Interviewer: What surface of the target does the binder cover?

Designer: The target is a PqqD family peptide modification chaperone from Micromonospora. Our nanobody covers an exposed strand and a neighboring helical face that mixes hydrophobic and acidic side chains. Nothing here is measured: all structures and effects on binding are computed.

Interviewer: Here are the sequences, numbered sequentially along each chain rather than by an antibody scheme.

Target: MTTLNDDTILIRGLDVTARRGEAAVEFTESAKDGILLETLMGRYVLDSDAVVPWLLVDGRRTVGQVLDGVAEQSGRPLEEVRQPTYELFRQLQEFGLLTEATPADIAVLTRP

Starting nanobody: EVQLVESGGGLVQAGGSLRLSCVASGINLESTKMAWYRQPPGNERDWVATIFPGLMGYADSVKGRFTVSRDNAKNTLYLQMNSLEPEDTATYYCWDRERNIWGQGTLVTVSS

This is the structural model for those sequences.
Amino acid sequence: MTTLNDDTILIRGLDVTARRGEAAVEFTESAKDGILLETLMGRYVLDSDAVVPWLLVDGRRTVGQVLDGVAEQSGRPLEEVRQPTYELFRQLQEFGLLTEATPADIAVLTRP
Amino acid sequence: EVQLVESGGGLVQAGGSLRLSCVASGINLESTKMAWYRQPPGNERDWVATIFPGLMGYADSVKGRFTVSRDNAKNTLYLQMNSLEPEDTATYYCWDRERNIWGQGTLVTVSS
Repeated sequence: MTTLNDDTILIRGLDVTARRGEAAVEFTESAKDGILLETLMGRYVLDSDAVVPWLLVDGRRTVGQVLDGVAEQSGRPLEEVRQPTYELFRQLQEFGLLTEATPADIAVLTRP
Repeated sequence: EVQLVESGGGLVQAGGSLRLSCVASGINLESTKMAWYRQPPGNERDWVATIFPGLMGYADSVKGRFTVSRDNAKNTLYLQMNSLEPEDTATYYCWDRERNIWGQGTLVTVSS
């Protein structure tokens, strides 16, 4: 089990394709304000509250930096966004939609 | 005590539609990680769809033909099944992932 904390760096899973707007709605109406994630094993729909946290994960930001971004963009206090964002990330890890960046991933992203 | 009761199964011709219901008691579906699974005759249970807070997922085998949803006022989970094929014949179960509780299942038979 991966221990998720503010210092964790997450990266999007391999072979995950994200679609928004009409492409996502073509799959299901419930994706209209969210993101359709397509994988080799299935399709997943993130609702509107998950859009900003998903978009901020880039393999460079820590979870703590993502939380700061979510709070800033929503205009909500950090303490209000912390728990829902952690719950979302744990769920996305379970489905392989997010993974913890490996030391090799980090080395590539932070090369001198 | 948590109970899940599926209904809506039956015999339908290929190309038809059915909506399955899962009525829950003892939990609040709005905040619960729920899923639909199916067990074809003589086979193991296969994942069909997931509905978690902020996230829905679908197996590639259902290819946009099935839609999961919930009605929080009725504490009921739904699976809308369209364009049914004989390969969809199975007993369908709803599952509370957090408590590992299954319903008793509802049989869907799709004739060719």

Binder Phe52, in CDR2, rests on target Gln91 and Phe95. Is Phe52→Leu a good idea or a bad one?

Designer: Neither, really. Predicted binding holds steady. Leucine keeps both contacts, so the ring seems dispensable here, but the starting sequence remains the working design.

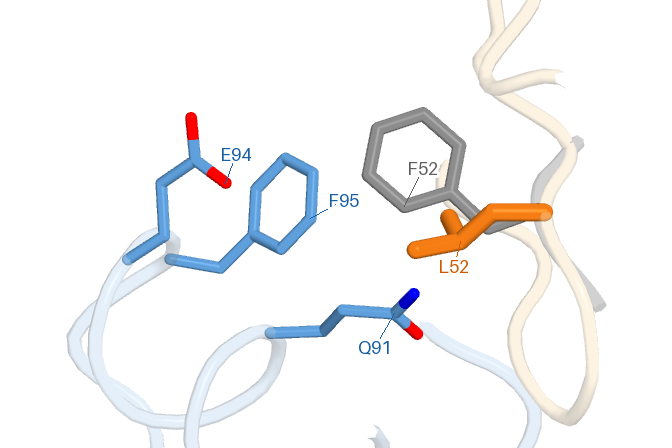
Phe52→Leu near target Gln91, Glu94 and Phe95, with the old side chain gray, the new one orange and target residues blue. The close-ups each come from a single predicted structure, whose polar contacts are dashed; the text counts only contacts that most of the models share.

Interviewer: Binder Pro53, also in CDR2, has no lasting target contact. Is binding preserved with Pro53→Ile?

Designer: No, it's predicted to be reduced, and no reliable pose emerges. A greasy side chain may suit this spot near target Glu87 poorly. Proline stays.

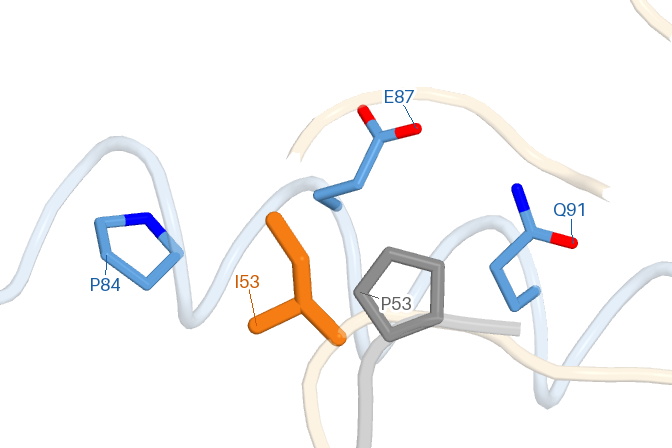
Pro53→Ile near target Pro84, Glu87 and Gln91.

Interviewer: Binder Leu55 in CDR2 touches target Leu92 and Phe95, while Arg97 in CDR3 forms a salt bridge with target Glu94. What would you anticipate from Leu55→Phe/Arg97→Lys?

Designer: A predicted improvement, so both enter the working design. Lysine keeps the salt bridge, and phenylalanine additionally reaches target Tyr44, Leu46, Gln91 and Leu97. Filling that largely hydrophobic patch plausibly helps, though the two replacements can't be separated.

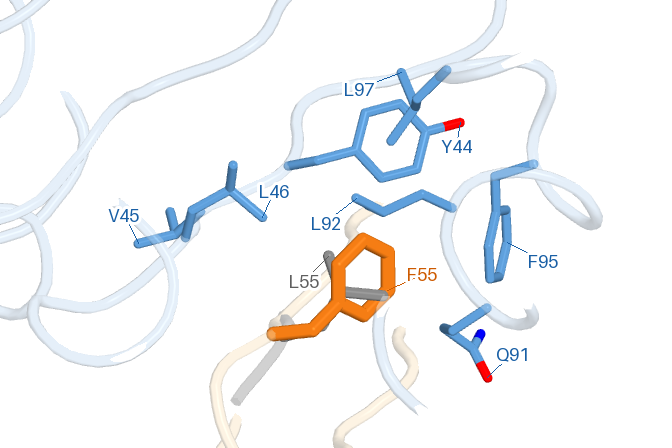
Leu55→Phe among target Tyr44, Val45, Leu46, Gln91, Leu92, Phe95 and Leu97.

Interviewer: Further along CDR2, Gly57 grazes target Arg43 and Tyr44, and Ala59 grazes target Met41 and Gly42. Does Gly57→Lys/Ala59→Trp leave binding intact?

Designer: No, it severely impairs modelled binding, leaving no dependable pose. Either bulky side chain could crowd the target's strand. We keep neither.

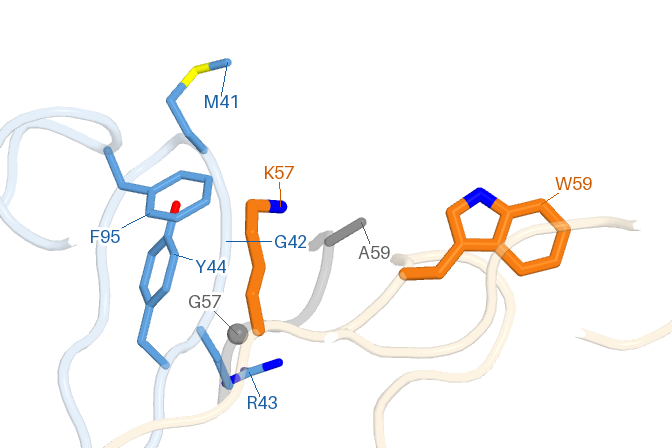
Gly57→Lys/Ala59→Trp beside target Met41, Gly42, Arg43, Tyr44 and Phe95.

Interviewer: Binder Phe52 now lies against target Glu87 and Gln91, with Ala59 still skimming target Met41 and Gly42. If we make Phe52→Leu/Ala59→Leu, do we lose affinity?

Designer: Yes, predicted affinity falls sharply, with no convincing pose, so the pair is dropped. Leu52 was tolerated alone, which casts suspicion on Leu59, although that was in a different background.

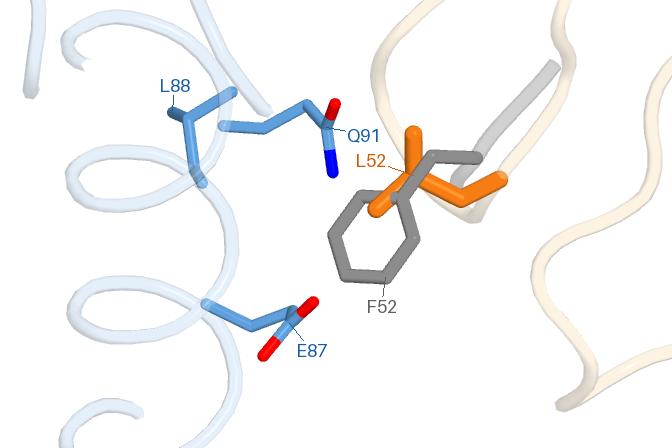
Phe52→Leu near target Glu87, Leu88 and Gln91.

Interviewer: Gly54 in CDR2 makes a backbone hydrogen bond with target Asp47, and binder Ala59 has those same light contacts. Gly54→Arg/Ala59→Ser: good idea or bad?

Designer: Bad idea; computed binding drops steeply and the pose becomes uncertain. Arginine might not fit where the backbones meet, but serine could share the blame. Both are discarded.

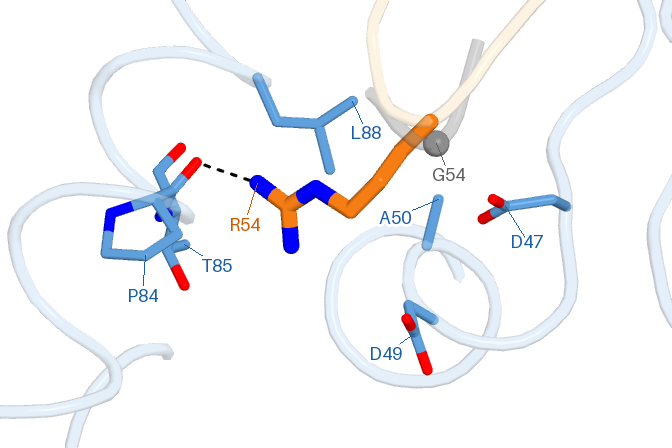
Gly54→Arg near target Asp47, Asp49, Ala50, Pro84, Thr85 and Leu88.

Interviewer: Thr50 in CDR2 leans on target Phe95, and binder Phe52 on target Glu87 and Gln91. Is binding preserved with Thr50→Glu/Phe52→Tyr?

Designer: No, it's predicted to be greatly reduced, without a trustworthy pose. A negative charge beside target Phe95 and Glu94 could be costly, though tyrosine's added hydroxyl may matter too. The working design stands.

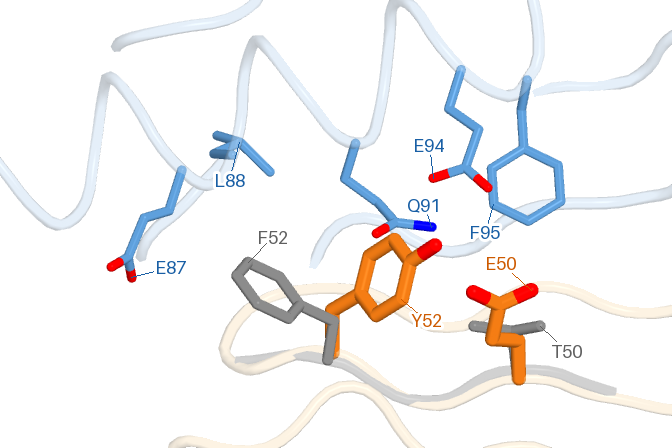
Thr50→Glu/Phe52→Tyr laid onto the earlier design's pose, near target Glu87, Leu88, Gln91, Glu94 and Phe95.

Interviewer: Met56 in CDR2 both packs against target Val45 and pairs with its backbone. What would you expect from Met56→Val?

Designer: A decline in predicted binding. The hydrogen bond survives, but the packing goes, as does a contact between binder Lys63 and target Phe27. Valine is probably too short, so methionine stays.

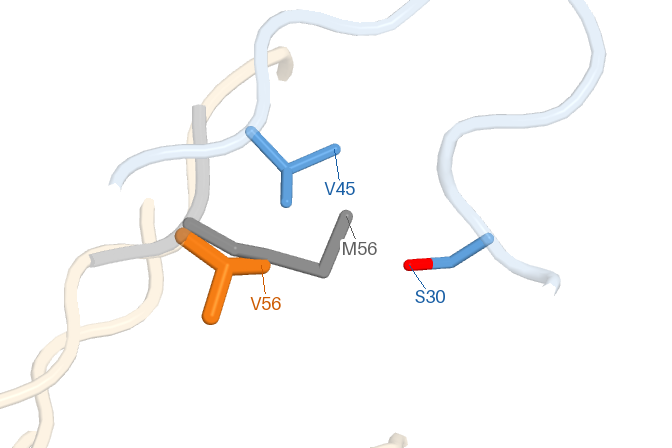
Met56→Val beside target Ser30 and Val45.

Interviewer: Back to binder Pro53, still without a steady partner. Does Pro53→Arg leave binding intact?

Designer: Yes, and it improves it in the prediction, so we carry it forward. Arginine forms a salt bridge with target Glu87, which may outweigh two losses: binder Lys33's bridge to target Glu94 and binder Lys63's contact with target Phe27.

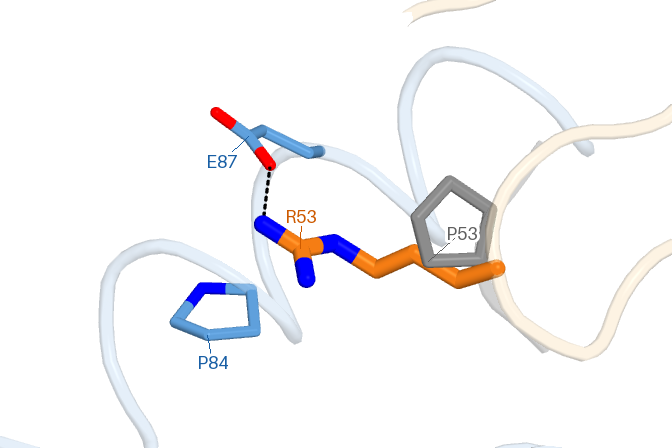
Pro53→Arg near target Pro84 and Glu87.

Interviewer: Binder Gly54 bonds to the backbone of target Asp47. If we make Gly54→Ser, do we lose affinity?

Designer: Yes, predicted affinity falls a long way. Serine keeps that bond and even adds another to Asp47, so the contacts don't explain it. Perhaps the loop needs a backbone shape that glycine adopts most easily. Glycine stays.

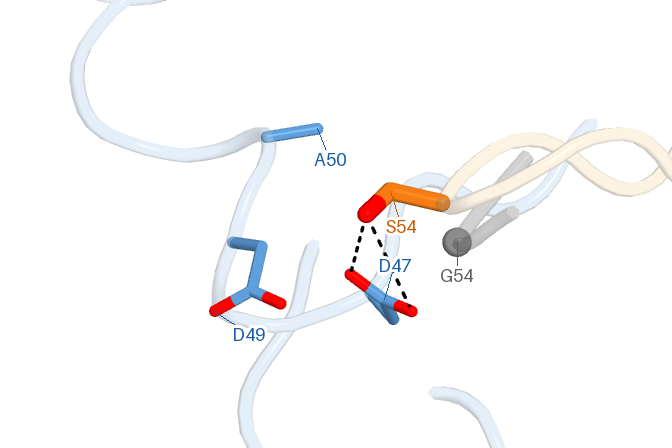
Gly54→Ser beside target Asp47, Asp49 and Ala50.

Interviewer: Besides that bond from Gly54, binder Tyr58 in CDR2 pairs with the backbone of target Arg43 and touches target Phe27. Is Gly54→Asp/Tyr58→Ser a good idea?

Designer: A bad one; modelled binding plunges and no credible pose remains. The pair puts an acid near target Asp47 and removes an aromatic ring, and either could hurt. We keep neither.

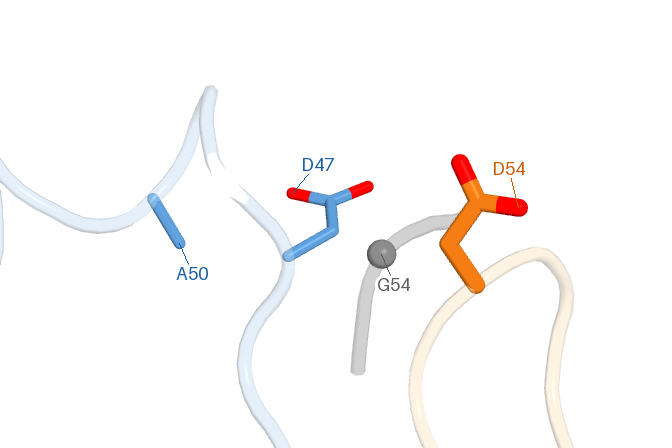
Gly54→Asp beside target Asp47 and Ala50.

Interviewer: Is binding preserved with Gly54→Leu alone, at that same backbone contact with target Asp47?

Designer: No, the prediction is much weaker, with no reliable pose, so it's set aside. A hydrophobic side chain fails as a polar one did, suggesting a problem of space or backbone shape.

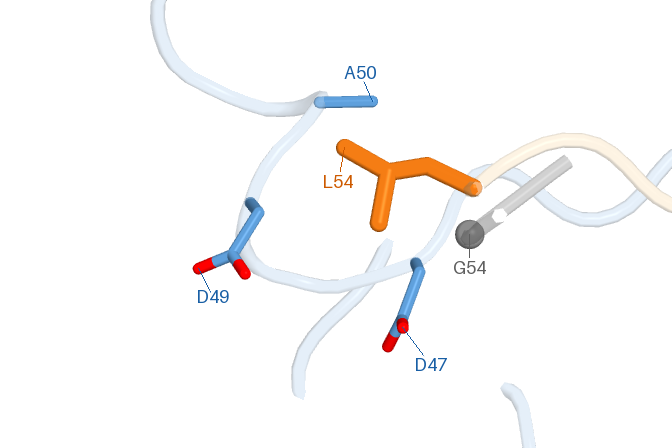
Gly54→Leu beside target Asp47, Asp49 and Ala50.

Interviewer: In the working design, binder Phe52 rests against target Glu87. What would you anticipate from Phe52→Lys?

Designer: A large predicted decline, and the pose is unresolved. Despite the nearby acid, this position seems to want hydrophobic packing, which leucine could supply earlier. Phenylalanine stays.

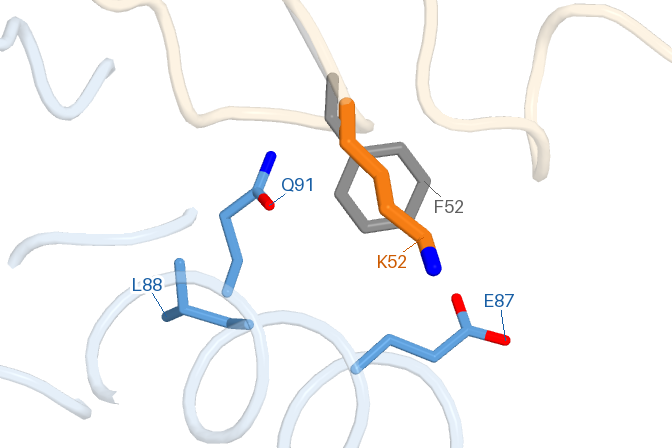
Phe52→Lys near target Glu87, Leu88 and Gln91.

Interviewer: Does Gly54→Asn, opposite the backbone of target Asp47, leave binding intact?

Designer: No, it badly impairs computed binding and gives no dependable pose. Asparagine often substitutes for glycine in turns, so there may simply be no room for a side chain. We retain glycine.

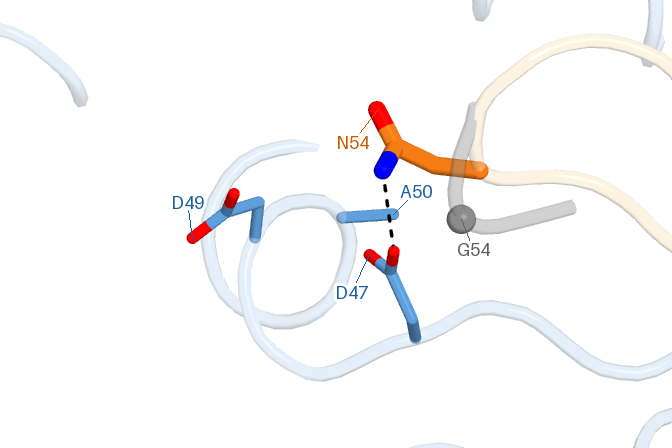
Gly54→Asn beside target Asp47, Asp49 and Ala50.

Interviewer: Binder Thr50 still touches target Phe95. If we make Thr50→Tyr, do we lose affinity?

Designer: No, we're predicted to gain it, and tyrosine joins the working design. It keeps the Phe95 contact and adds a hydrogen bond to target Gln91. An uncharged ring with a polar tip seems well matched to those neighbors.

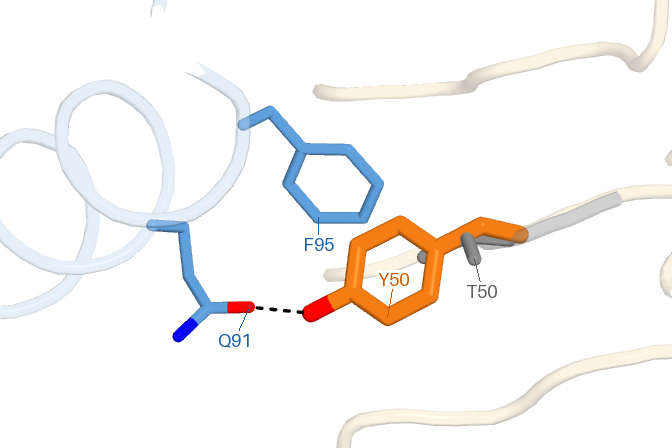
Thr50→Tyr beside target Gln91 and Phe95.

Interviewer: Binder Phe55 now contacts target Tyr44, Leu46, Leu88, Gln91, Leu92, Phe95 and Leu97, while binder Tyr58 holds target Phe27 and Arg43. Phe55→Leu/Tyr58→His: good idea or bad?

Designer: Bad idea; predicted binding drops heavily, so both are rejected. Histidine keeps tyrosine's contacts, whereas leucine loses target Leu88, Gln91 and Leu97. That points toward an underfilled patch, without clearing histidine.

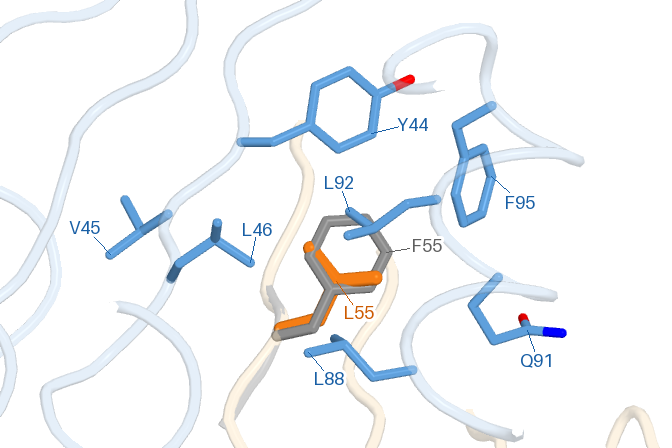
Phe55→Leu among target Tyr44, Val45, Leu46, Leu88, Gln91, Leu92 and Phe95.

Interviewer: Binder Arg53 has its salt bridge to target Glu87, and binder Gly57 only brushes target Arg43 and Tyr44. Is binding preserved with Arg53→Glu/Gly57→Ala?

Designer: Preserved and improved, in the prediction, so we keep both. Glutamate has no steady partner, but binder Lys33 in CDR1 now bridges to target Glu87. Alanine's methyl meets target Tyr44 and Phe95, binder Tyr58 adds packing on target Arg43, and framework Asp60 bonds to the backbone of target Met41. A snugger fit along the strand may be responsible, though neither replacement is isolated.

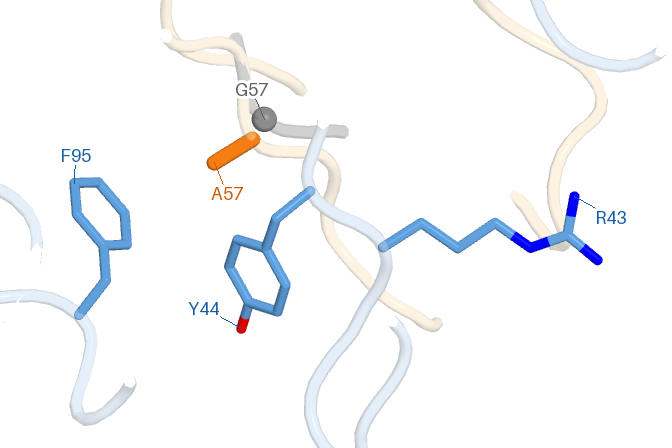
Gly57→Ala beside target Arg43, Tyr44 and Phe95.

Interviewer: Which design comes out best overall?

Designer: The one from that step, carrying Thr50→Tyr/Pro53→Glu/Leu55→Phe/Gly57→Ala/Arg97→Lys relative to the start. Its predicted binding is far better, and its interface is modelled with confidence.

Final nanobody: EVQLVESGGGLVQAGGSLRLSCVASGINLESTKMAWYRQPPGNERDWVAYIFEGFMAYADSVKGRFTVSRDNAKNTLYLQMNSLEPEDTATYYCWDKERNIWGQGTLVTVSS

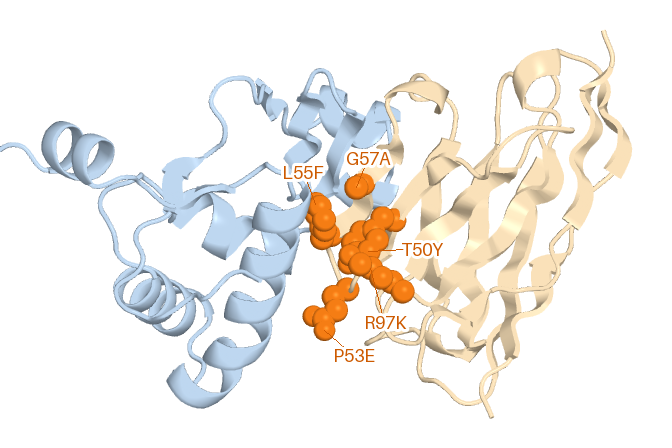
The whole final complex, with the target pale blue, the binder pale orange and side chains that differ from the start as orange spheres.

Interviewer: So what does this target want from a binder?

Designer: The predictions favor backbone pairing from binder positions 54, 56, 58 and 60 to target Asp47, Val45, Arg43 and Met41. Along that stretch they favor glycine at 54, a long hydrophobic side chain at 56, alanine at 57 and tyrosine at 58. Binder Phe55 fills the patch between strand and helix, Tyr50 engages target Gln91 and Phe95, and position 52 suits a hydrophobic residue. Lysines at 33 and 97 meet target Glu87 and Glu94, while 53 appears in improved designs with either charge.

They disfavor replacing Gly54, shortening Met56 to valine, and placing lysine at 52 or isoleucine at 53. Bulk at 57 or 59 and an acid at 50 also look risky, though that evidence comes only from paired replacements.